# Mutational analysis of a minibinder against a Streptomyces nuclear transport factor 2 family protein

## The target surface

The binder covers a patch of helices and loops on a nuclear transport factor 2 family protein from Streptomyces. Leucines, a phenylalanine, a proline and a glycine make the middle of this surface largely hydrophobic, while several aspartates and a lysine line its edges.

Target sequence: MATADRFRAAVDNRDLAALDDLFTDDIRFYSPVKFAPFEGKPLVLGLFGVLLRTFEDFRYIGEYTGAAQTSGDGASAPSAVLLFRARAGGRDIHGIDLLHFDDDGRIKEFTVMVRPQSAVQALGEAVRSGLVADGLLPASADR

Starting 75-residue minibinder: SEERERKRKEEQKRLSAQAQKLLARYKKYQRELREAEESGASEEEIRRIERILEQIYKQMREIWAKQFALYLAAN

The predicted pose of the binder on its target:
Amino acid sequence: MATADRFRAAVDNRDLAALDDLFTDDIRFYSPVKFAPFEGKPLVLGLFGVLLRTFEDFRYIGEYTGAAQTSGDGASAPSAVLLFRARAGGRDIHGIDLLHFDDDGRIKEFTVMVRPQSAVQALGEAVRSGLVADGLLPASADR
Amino acid sequence: SEERERKRKEEQKRLSAQAQKLLARYKKYQRELREAEESGASEEEIRRIERILEQIYKQMREIWAKQFALYLAAN
């Protein structure tokens, strides 16, 4: 999938401008820690600024392509599942990125699933710390 | 309340438009940086462009901070 290749390259280069070209304006991002999605490209780009720095030893190890129903309206869309491995917050992570594409091949939904539960918790705390460090959350909101 | 949620959605759209303008400027200077590097521009010229990119990124983070606050308040 050409978009998945371009996405992996943007991740490797920490290139938010490249991600902007790959995401739809109304992209939905589903994190492993909250049910409600982050909605809208600028908000999602801000989140990726933290995510790309939070994961250590990040690498993709496999890809599946197909079609699947979206979480938004349930419509079937072309999709990819990118398998990844990483570390965050001192924990080993097994993860997947489920991407749904629009008719132009841009990413309209991005869903992250992570195991095990302790890694999800560590990732959530590491992302929160990164949001504080970037000034996206005040330090007093850390707990 | 429905009124509070409507105001949050309107503010989110306003902030998104502002962030999109900043991102367009970021892309312009990112292209200029690549061109300067490829042409062998001085370290001073490259650092000038890098400082502009840093300032734009700081402004984007200020917008994103407001958007994250609205997201957390609604969710």
């Amino acid at each position: 999938m050409a978009t998945a290749d371009r996405f992996r390259a943007a991740v490797d280069n920490r290139d938010l401008a490249a991600l902007d070209d790959l995401f739809t304006d109304d992209i939905r991002f589903y994190s492993p820690v909250k049910f409600a999605p982050f909605e809208g490209k600028p908000l999602v780009l801000g989140l990726f600024g933290v995510l790309l720095r939070t994961f250590e030893d990040f690498r993709y190890i496999g890809e599946y392509t197909g079609a699947a129903q979206t979480s938004g309206d349930g419509a079937s869309a072309p999709s990819a599942v990118l398998l990844f491995r990483a570390r965050a917050g001192g924990r080993d992570i097994h993860g997947i990125d489920l991407l749904h594409f629009d008719d132009d091949g841009r990413i309209k939904e991005f869903t992250v699933m992570v195991r095990p539960q302790s890694a999800v918790q560590a990732l959530g705390e590491a992302v929160r710390s990164g949001l504080v460090a970037d000034g996206l959350l005040p330090a007093s909101a850390d707990r | 309340s429905e009124e509070r949620e409507r105001k949050r959605k309107e503010e989110q759209k306003r902030l998104s438009a502002q962030a999109q303008k900043l991102l367009a400027r970021y892309k312009k200077y990112q292209r200029e940086l690549r061109e300067a590097e490829e042409s062998g521009a001085s370290e001073e010229e490259i650092r000038r462009i890098e400082r502009i990119l840093e300032q734009i990124y700081k402004q984007m983070r200020e917008i994103w901070a407001k958007q994250f606050a609205l997201y957390l308040a609604a969710n």

All structures and binding changes described here are computational predictions, not measurements.

In the starting design, binder helix 1 lays L23 against target D20, and K27 forms salt bridges with target D20 and D21. Helix 2 sets W64 and F68 on the hydrophobic middle, R61 beside target D134, and Y71 against the target loop from K34 to F38. Each step mutates the best design so far and is compared with it. Mutations always refer to the binder.

## Contacts around the hydrophobic middle

After R61K, the binder is predicted to show a large gain in affinity over the starting design. The arginine on helix 2 lies against target D134 and forms a salt bridge with it, whereas the lysine keeps the contact and the positive charge but makes no bridge. These contacts do not explain the gain. K61 is carried forward.

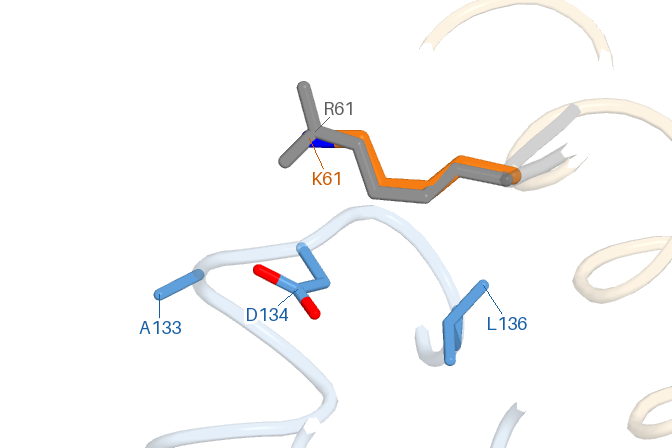
R61K beside target A133, D134 and L136, with the old side chain in gray, the new one in orange and target residues in blue. The close-ups each come from a single predicted structure, whose polar contacts are dashed; a bond that most other predictions lack is treated as absent in the text.

The Y71I mutation sharply reduces predicted affinity and is dropped. Near the end of helix 2, the tyrosine rests on target K34, A36 and F38 and hydrogen bonds to the A36 backbone. The variant cannot be placed reliably on the target, plausibly because a short, branched isoleucine offers neither a flat ring nor a hydroxyl.

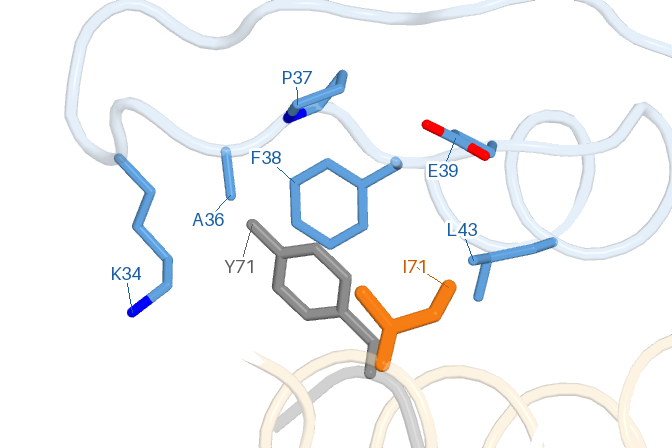
Y71I laid onto the earlier design's pose, near target K34, A36, P37 and F38.

Scoring Q20R suggests essentially unchanged binding, and Q20 stays. This helix 1 glutamine only grazes target D25 and P42, and arginine finds no lasting partner despite the nearby aspartate. There appears to be little at this position to lose.

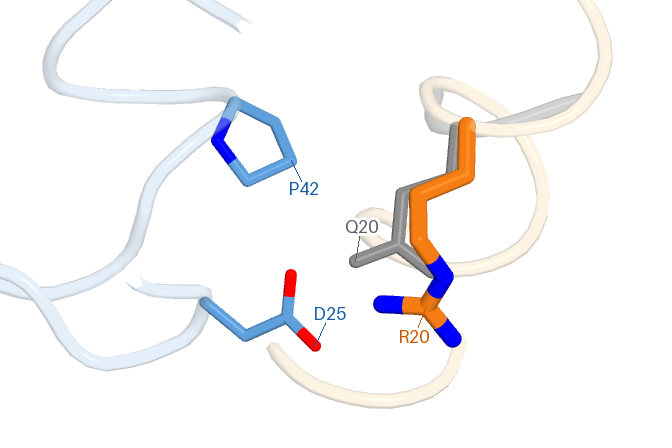
Q20R with target D25 and P42.

One would expect the Y71F+L72A variant to bind much more weakly than the best design so far. Phenylalanine contacts target P37, F38 and L43 but has no hydroxyl to bond with A36, and alanine gives up the leucine's contact with target L137. Binder F68 and N75 also leave target G46 and A36, respectively, although K61 gains a salt bridge to target D134 and W64 reaches target P42. The missing hydrogen bond is a likely contributor, but this step cannot separate the mutations. Neither is kept.

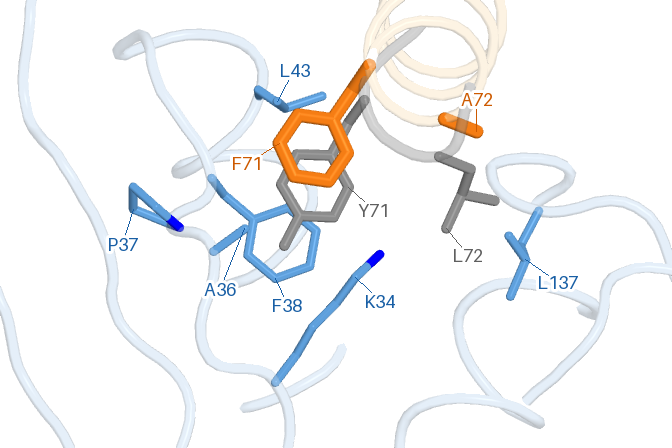
Y71F+L72A with target A36, P37, F38, L43 and L137.

If Q12E+L23A were made, predicted binding would be severely compromised. On helix 1, Q12 brushes target L43 and L23 leans on target D20, while the variant has no dependable bound arrangement. Alanine removes packing surface and glutamate adds negative charge near an acidic target, so either could be responsible. Both are discarded.

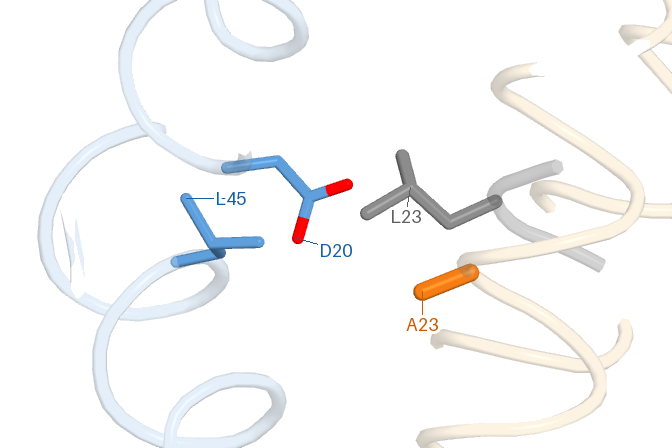
L23A with target D20 and L45.

## The target loops around A36 and D134

After Y71M, the binder is predicted to suffer a large loss in affinity, and Y71 is retained. No reliable pose emerges for the variant. Methionine is long and hydrophobic, but it presumably cannot replace the ring against target F38 or the hydrogen bond to target A36.

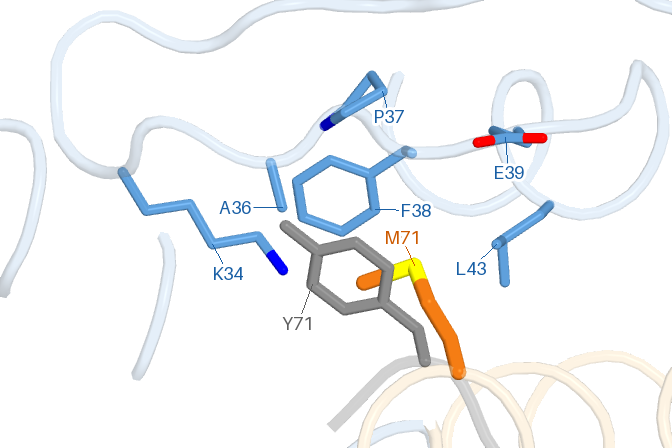
Y71M with target K34, A36, F38 and L43.

The N75Y mutation reduces computed affinity and is not adopted. Both side chains at the binder's last position touch target A36, so the larger ring finds no new partner. Elsewhere, binder W64 gains target P42 while F68 loses target G46, which may reflect a less favorable seating of helix 2.

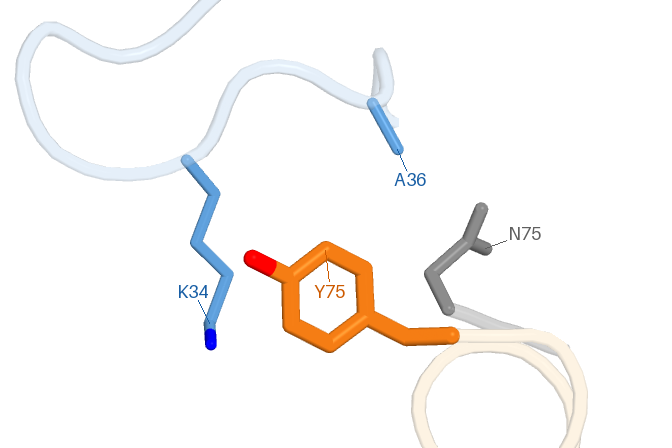
N75Y with target K34 and A36.

Scoring Y71R suggests much poorer binding, so the tyrosine stays. Its contacts with the target loop give way to an uncertain pose. Arginine can donate hydrogen bonds, but it is flexible and would bring a positive charge close to target K34, which probably suits the site poorly.

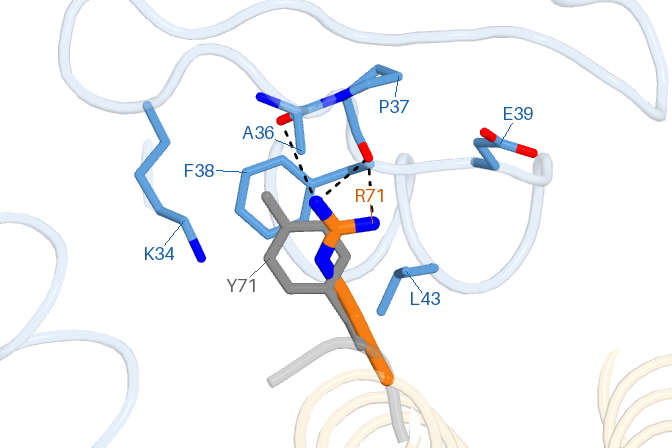
Y71R with target K34, A36, F38 and E39.

One would expect the Y71S variant to bind far more weakly than the best design so far, and it is set aside. Its placement on the target is again uncertain. Serine retains a hydroxyl, but is probably too short to carry it to the target A36 backbone or to cover F38 as the tyrosine does.

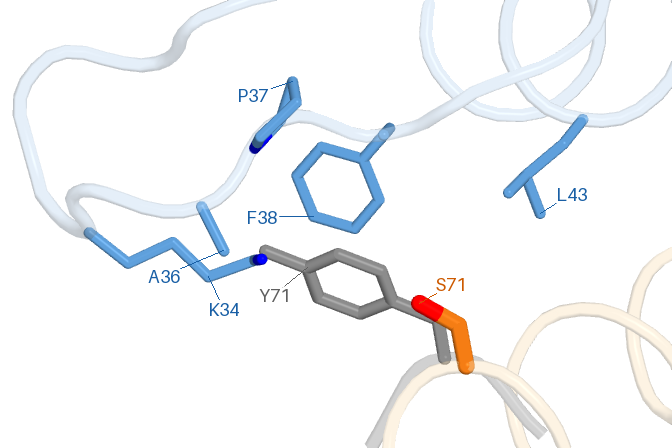
Y71S with target K34, A36, P37 and F38.

If K61H were made, modelled binding would probably be weakened. The lysine lies against target D134, whereas histidine hydrogen bonds to the D134 backbone and touches target G135 and L136. The backbone of binder N75 also gains a hydrogen bond to target K34. The added contacts do not account for the loss, although a mostly neutral histidine may complement the aspartate less well. K61 remains.

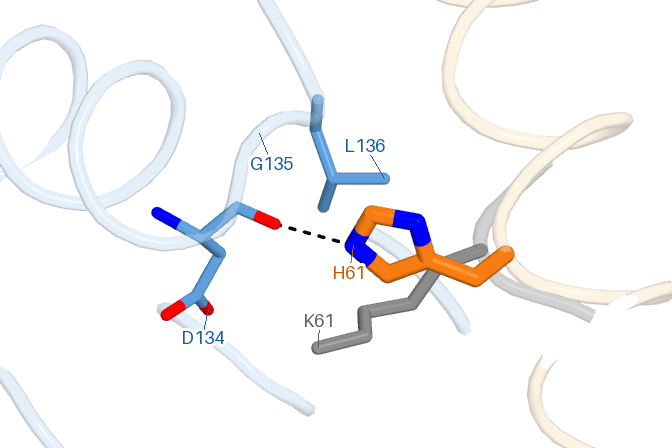
K61H with target D134, G135 and L136.

## Helix 2 against target L43 and L137

After Q67L, the binder is predicted to show a large gain in affinity over the best design so far. The glutamine contacts target L43, and leucine covers both L43 and P42. New contacts also join binder Y26 to target A17, W64 to target L16, and Y71 to target L43. A hydrocarbon side chain likely matches the nonpolar proline and leucine better than an amide, which is costly to remove from water. L67 is carried forward with K61.

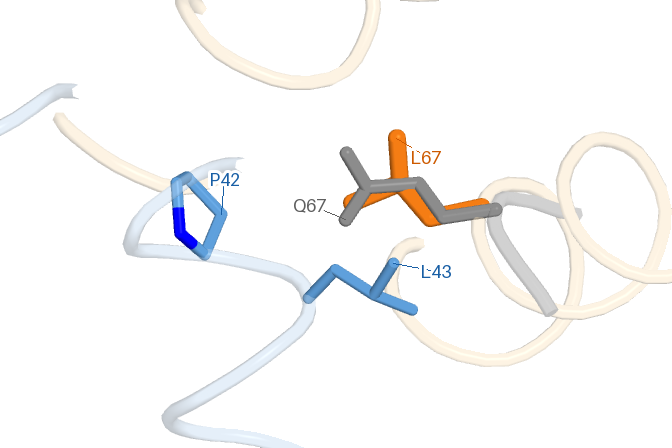
Q67L with target P42 and L43.

The L72E mutation is roughly neutral for predicted affinity. The leucine now only skims target L137, while glutamate rests against it and forms a salt bridge with target K34. Binder Y57 meanwhile loses target L16. Salt bridges at a solvent-exposed edge often contribute little, which may be the case here. L72 is kept.

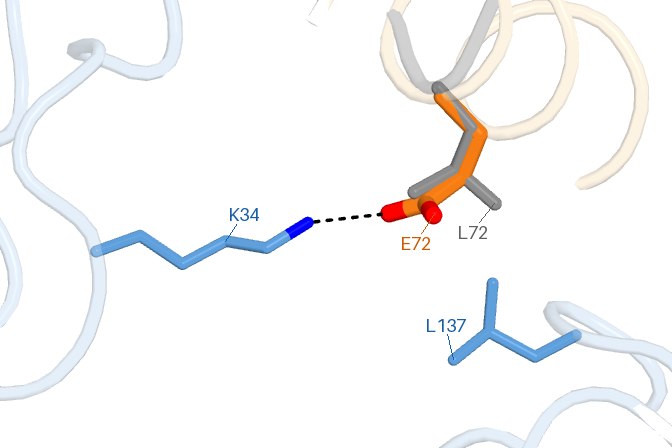
L72E with target K34 and L137.

## The acidic edge around D20 and its neighbors

Scoring S16N+L23M suggests better binding. Asparagine preserves the serine's contact with target P42, and methionine adds target A17 to the leucine's contact with D20. Binder W64 exchanges target L16 for P42, and Y26 leaves target A17. The longer, flexible methionine may fit this target helix more closely, but neither mutation is tested alone. Both join the best design so far.

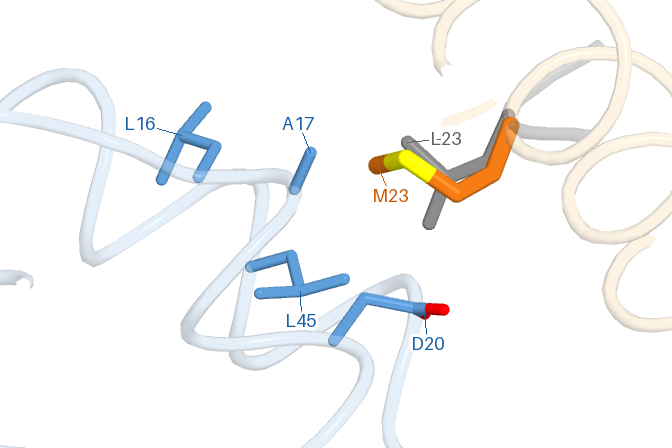
L23M with target L16, A17, D20 and L45.

One would expect the N16L+M23A variant to bind much more weakly, and it is rejected. Leucine still touches target P42, but alanine reaches neither A17 nor D20 of the target. Binder Q12 also loses a hydrogen bond to the target E39 backbone, K27 loses target A17, and Y57 loses target L16. Together with Q12E+L23A, this points to a need for bulk at position 23, though a second mutation is present in each case.

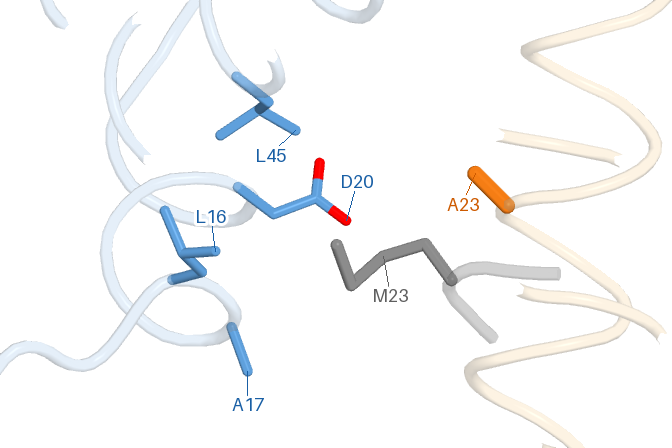
M23A with target L16, A17, D20 and L45.

If K27H+L67A were made, binding is predicted to be heavily compromised. Histidine keeps the contact with target A17 and hydrogen bonds to D20, but forfeits the lysine's salt bridges to D20 and D21. Alanine still meets target L43 but falls short of P42. Lost charge pairing and reduced hydrophobic coverage could both contribute, and neither mutation is retained.

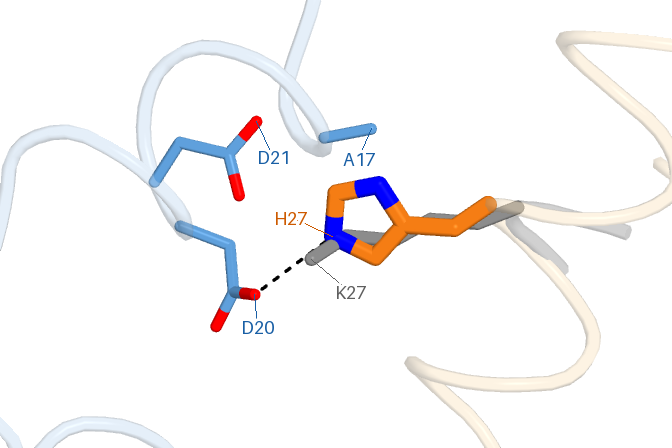
K27H with target A17, D20 and D21.

After K27W+Y71V, the binder shows a large loss in computed affinity. Tryptophan spreads over target L16, A17 and D20 and hydrogen bonds to D20, but the salt bridges disappear. Valine keeps target F38 and L43 while losing K34 and A36, including the backbone hydrogen bond. Helix 1 seems to shift, as binder M23 moves from target A17 and D20 to P42 and L45. The earlier results at position 71 suggest that valine could explain much of the loss, leaving the effect of K27W unresolved. The pair is dropped.

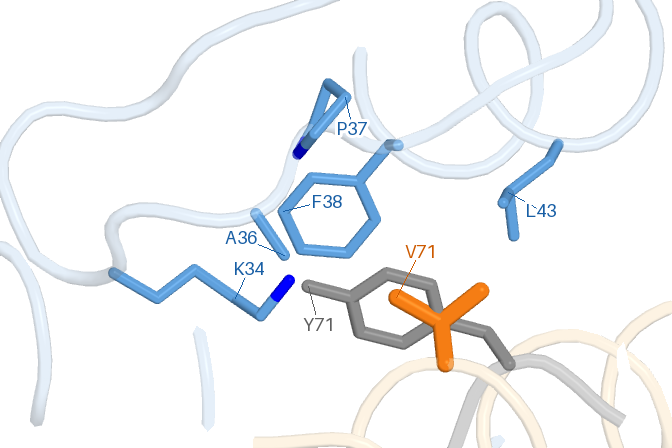
Y71V with target K34, A36, F38 and L43.

## The surface around target D25 and P42

The Q20F mutation leaves predicted affinity about the same and is not carried forward. The glutamine scarcely reaches target D25, whereas phenylalanine lies against target D25, K41 and P42. This partly charged rim may offer an aromatic ring little reward for the extra contact.

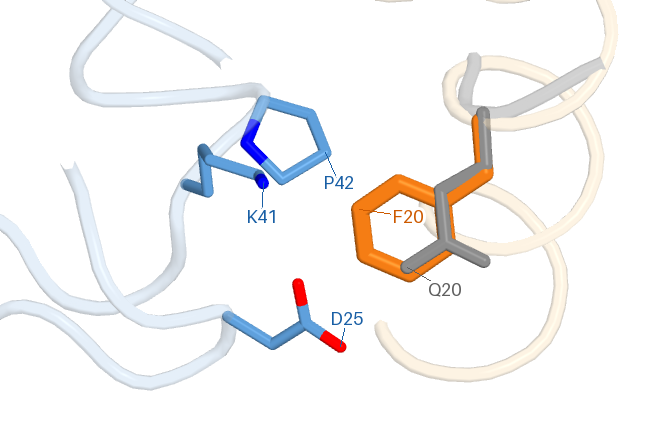
Q20F with target D25, K41 and P42.

Scoring Q20H+W64T suggests far poorer binding, and both mutations are discarded. Histidine, like glutamine, only grazes target D25. Threonine keeps target P42 and L136 but loses the tryptophan's contacts with L45 and G46 and its hydrogen bond to the P42 backbone. On helix 1, Q12 loses its bond to target E39, and K27 comes close to the like charge of target K41. Because position 20 tolerates arginine and phenylalanine, removal of the large indole is the likelier cause, although W64T is not isolated.

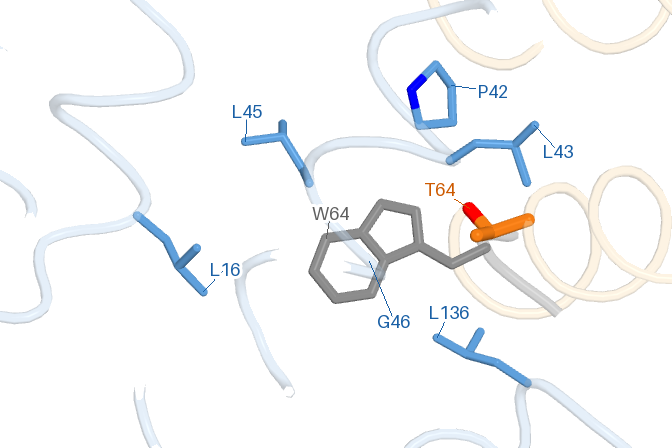
W64T with target P42, L45, G46 and L136.

## The complete interface

The best design overall carries S16N+L23M+R61K+Q67L. It is predicted to bind far better than the starting design, and its interface is modelled with confidence.

Final sequence: SEERERKRKEEQKRLNAQAQKLMARYKKYQRELREAEESGASEEEIRRIERILEQIYKQMKEIWAKLFALYLAAN

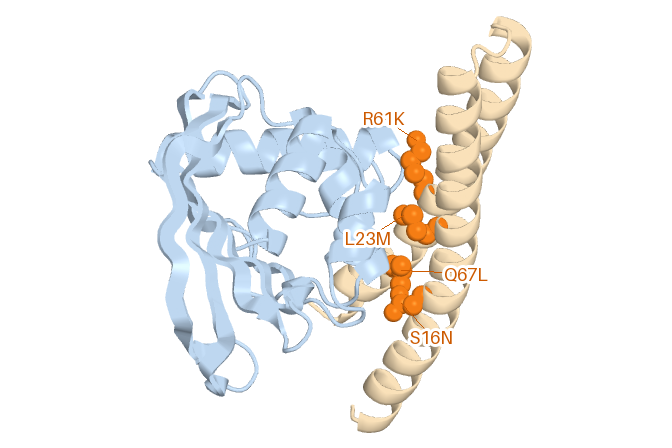
The final complex, with the target in pale blue, the binder in pale orange and the side chains that differ from the start as orange spheres.

The predictions favor a binder that covers the middle of this surface with large hydrophobic side chains from helix 2. Leucine at 67 suits target P42 and L43, and W64 combines broad packing with a hydrogen bond to the target backbone. F68 sits among target F38, L43, G46, L47, L131 and L136, though its importance is inferred from contacts alone. The clearest preference is for tyrosine at 71, whose ring and hydroxyl together appear to fit the target loop around A36.

At the acidic edges, the predictions favor lysine over arginine or histidine at 61, beside target D134. Evidence from paired mutations also supports lysine at 27, facing target D20 and D21, and a long nonpolar residue such as methionine at 23, accompanied here by asparagine at 16. The substitutions tried singly at 20 and 72 bring no clear predicted benefit, even when they add contacts. The main change to avoid is replacing Y71. The predictions also disfavor tyrosine at 75 and, less conclusively, small side chains at 23, 64 or 67 and loss of the positive charge at 27.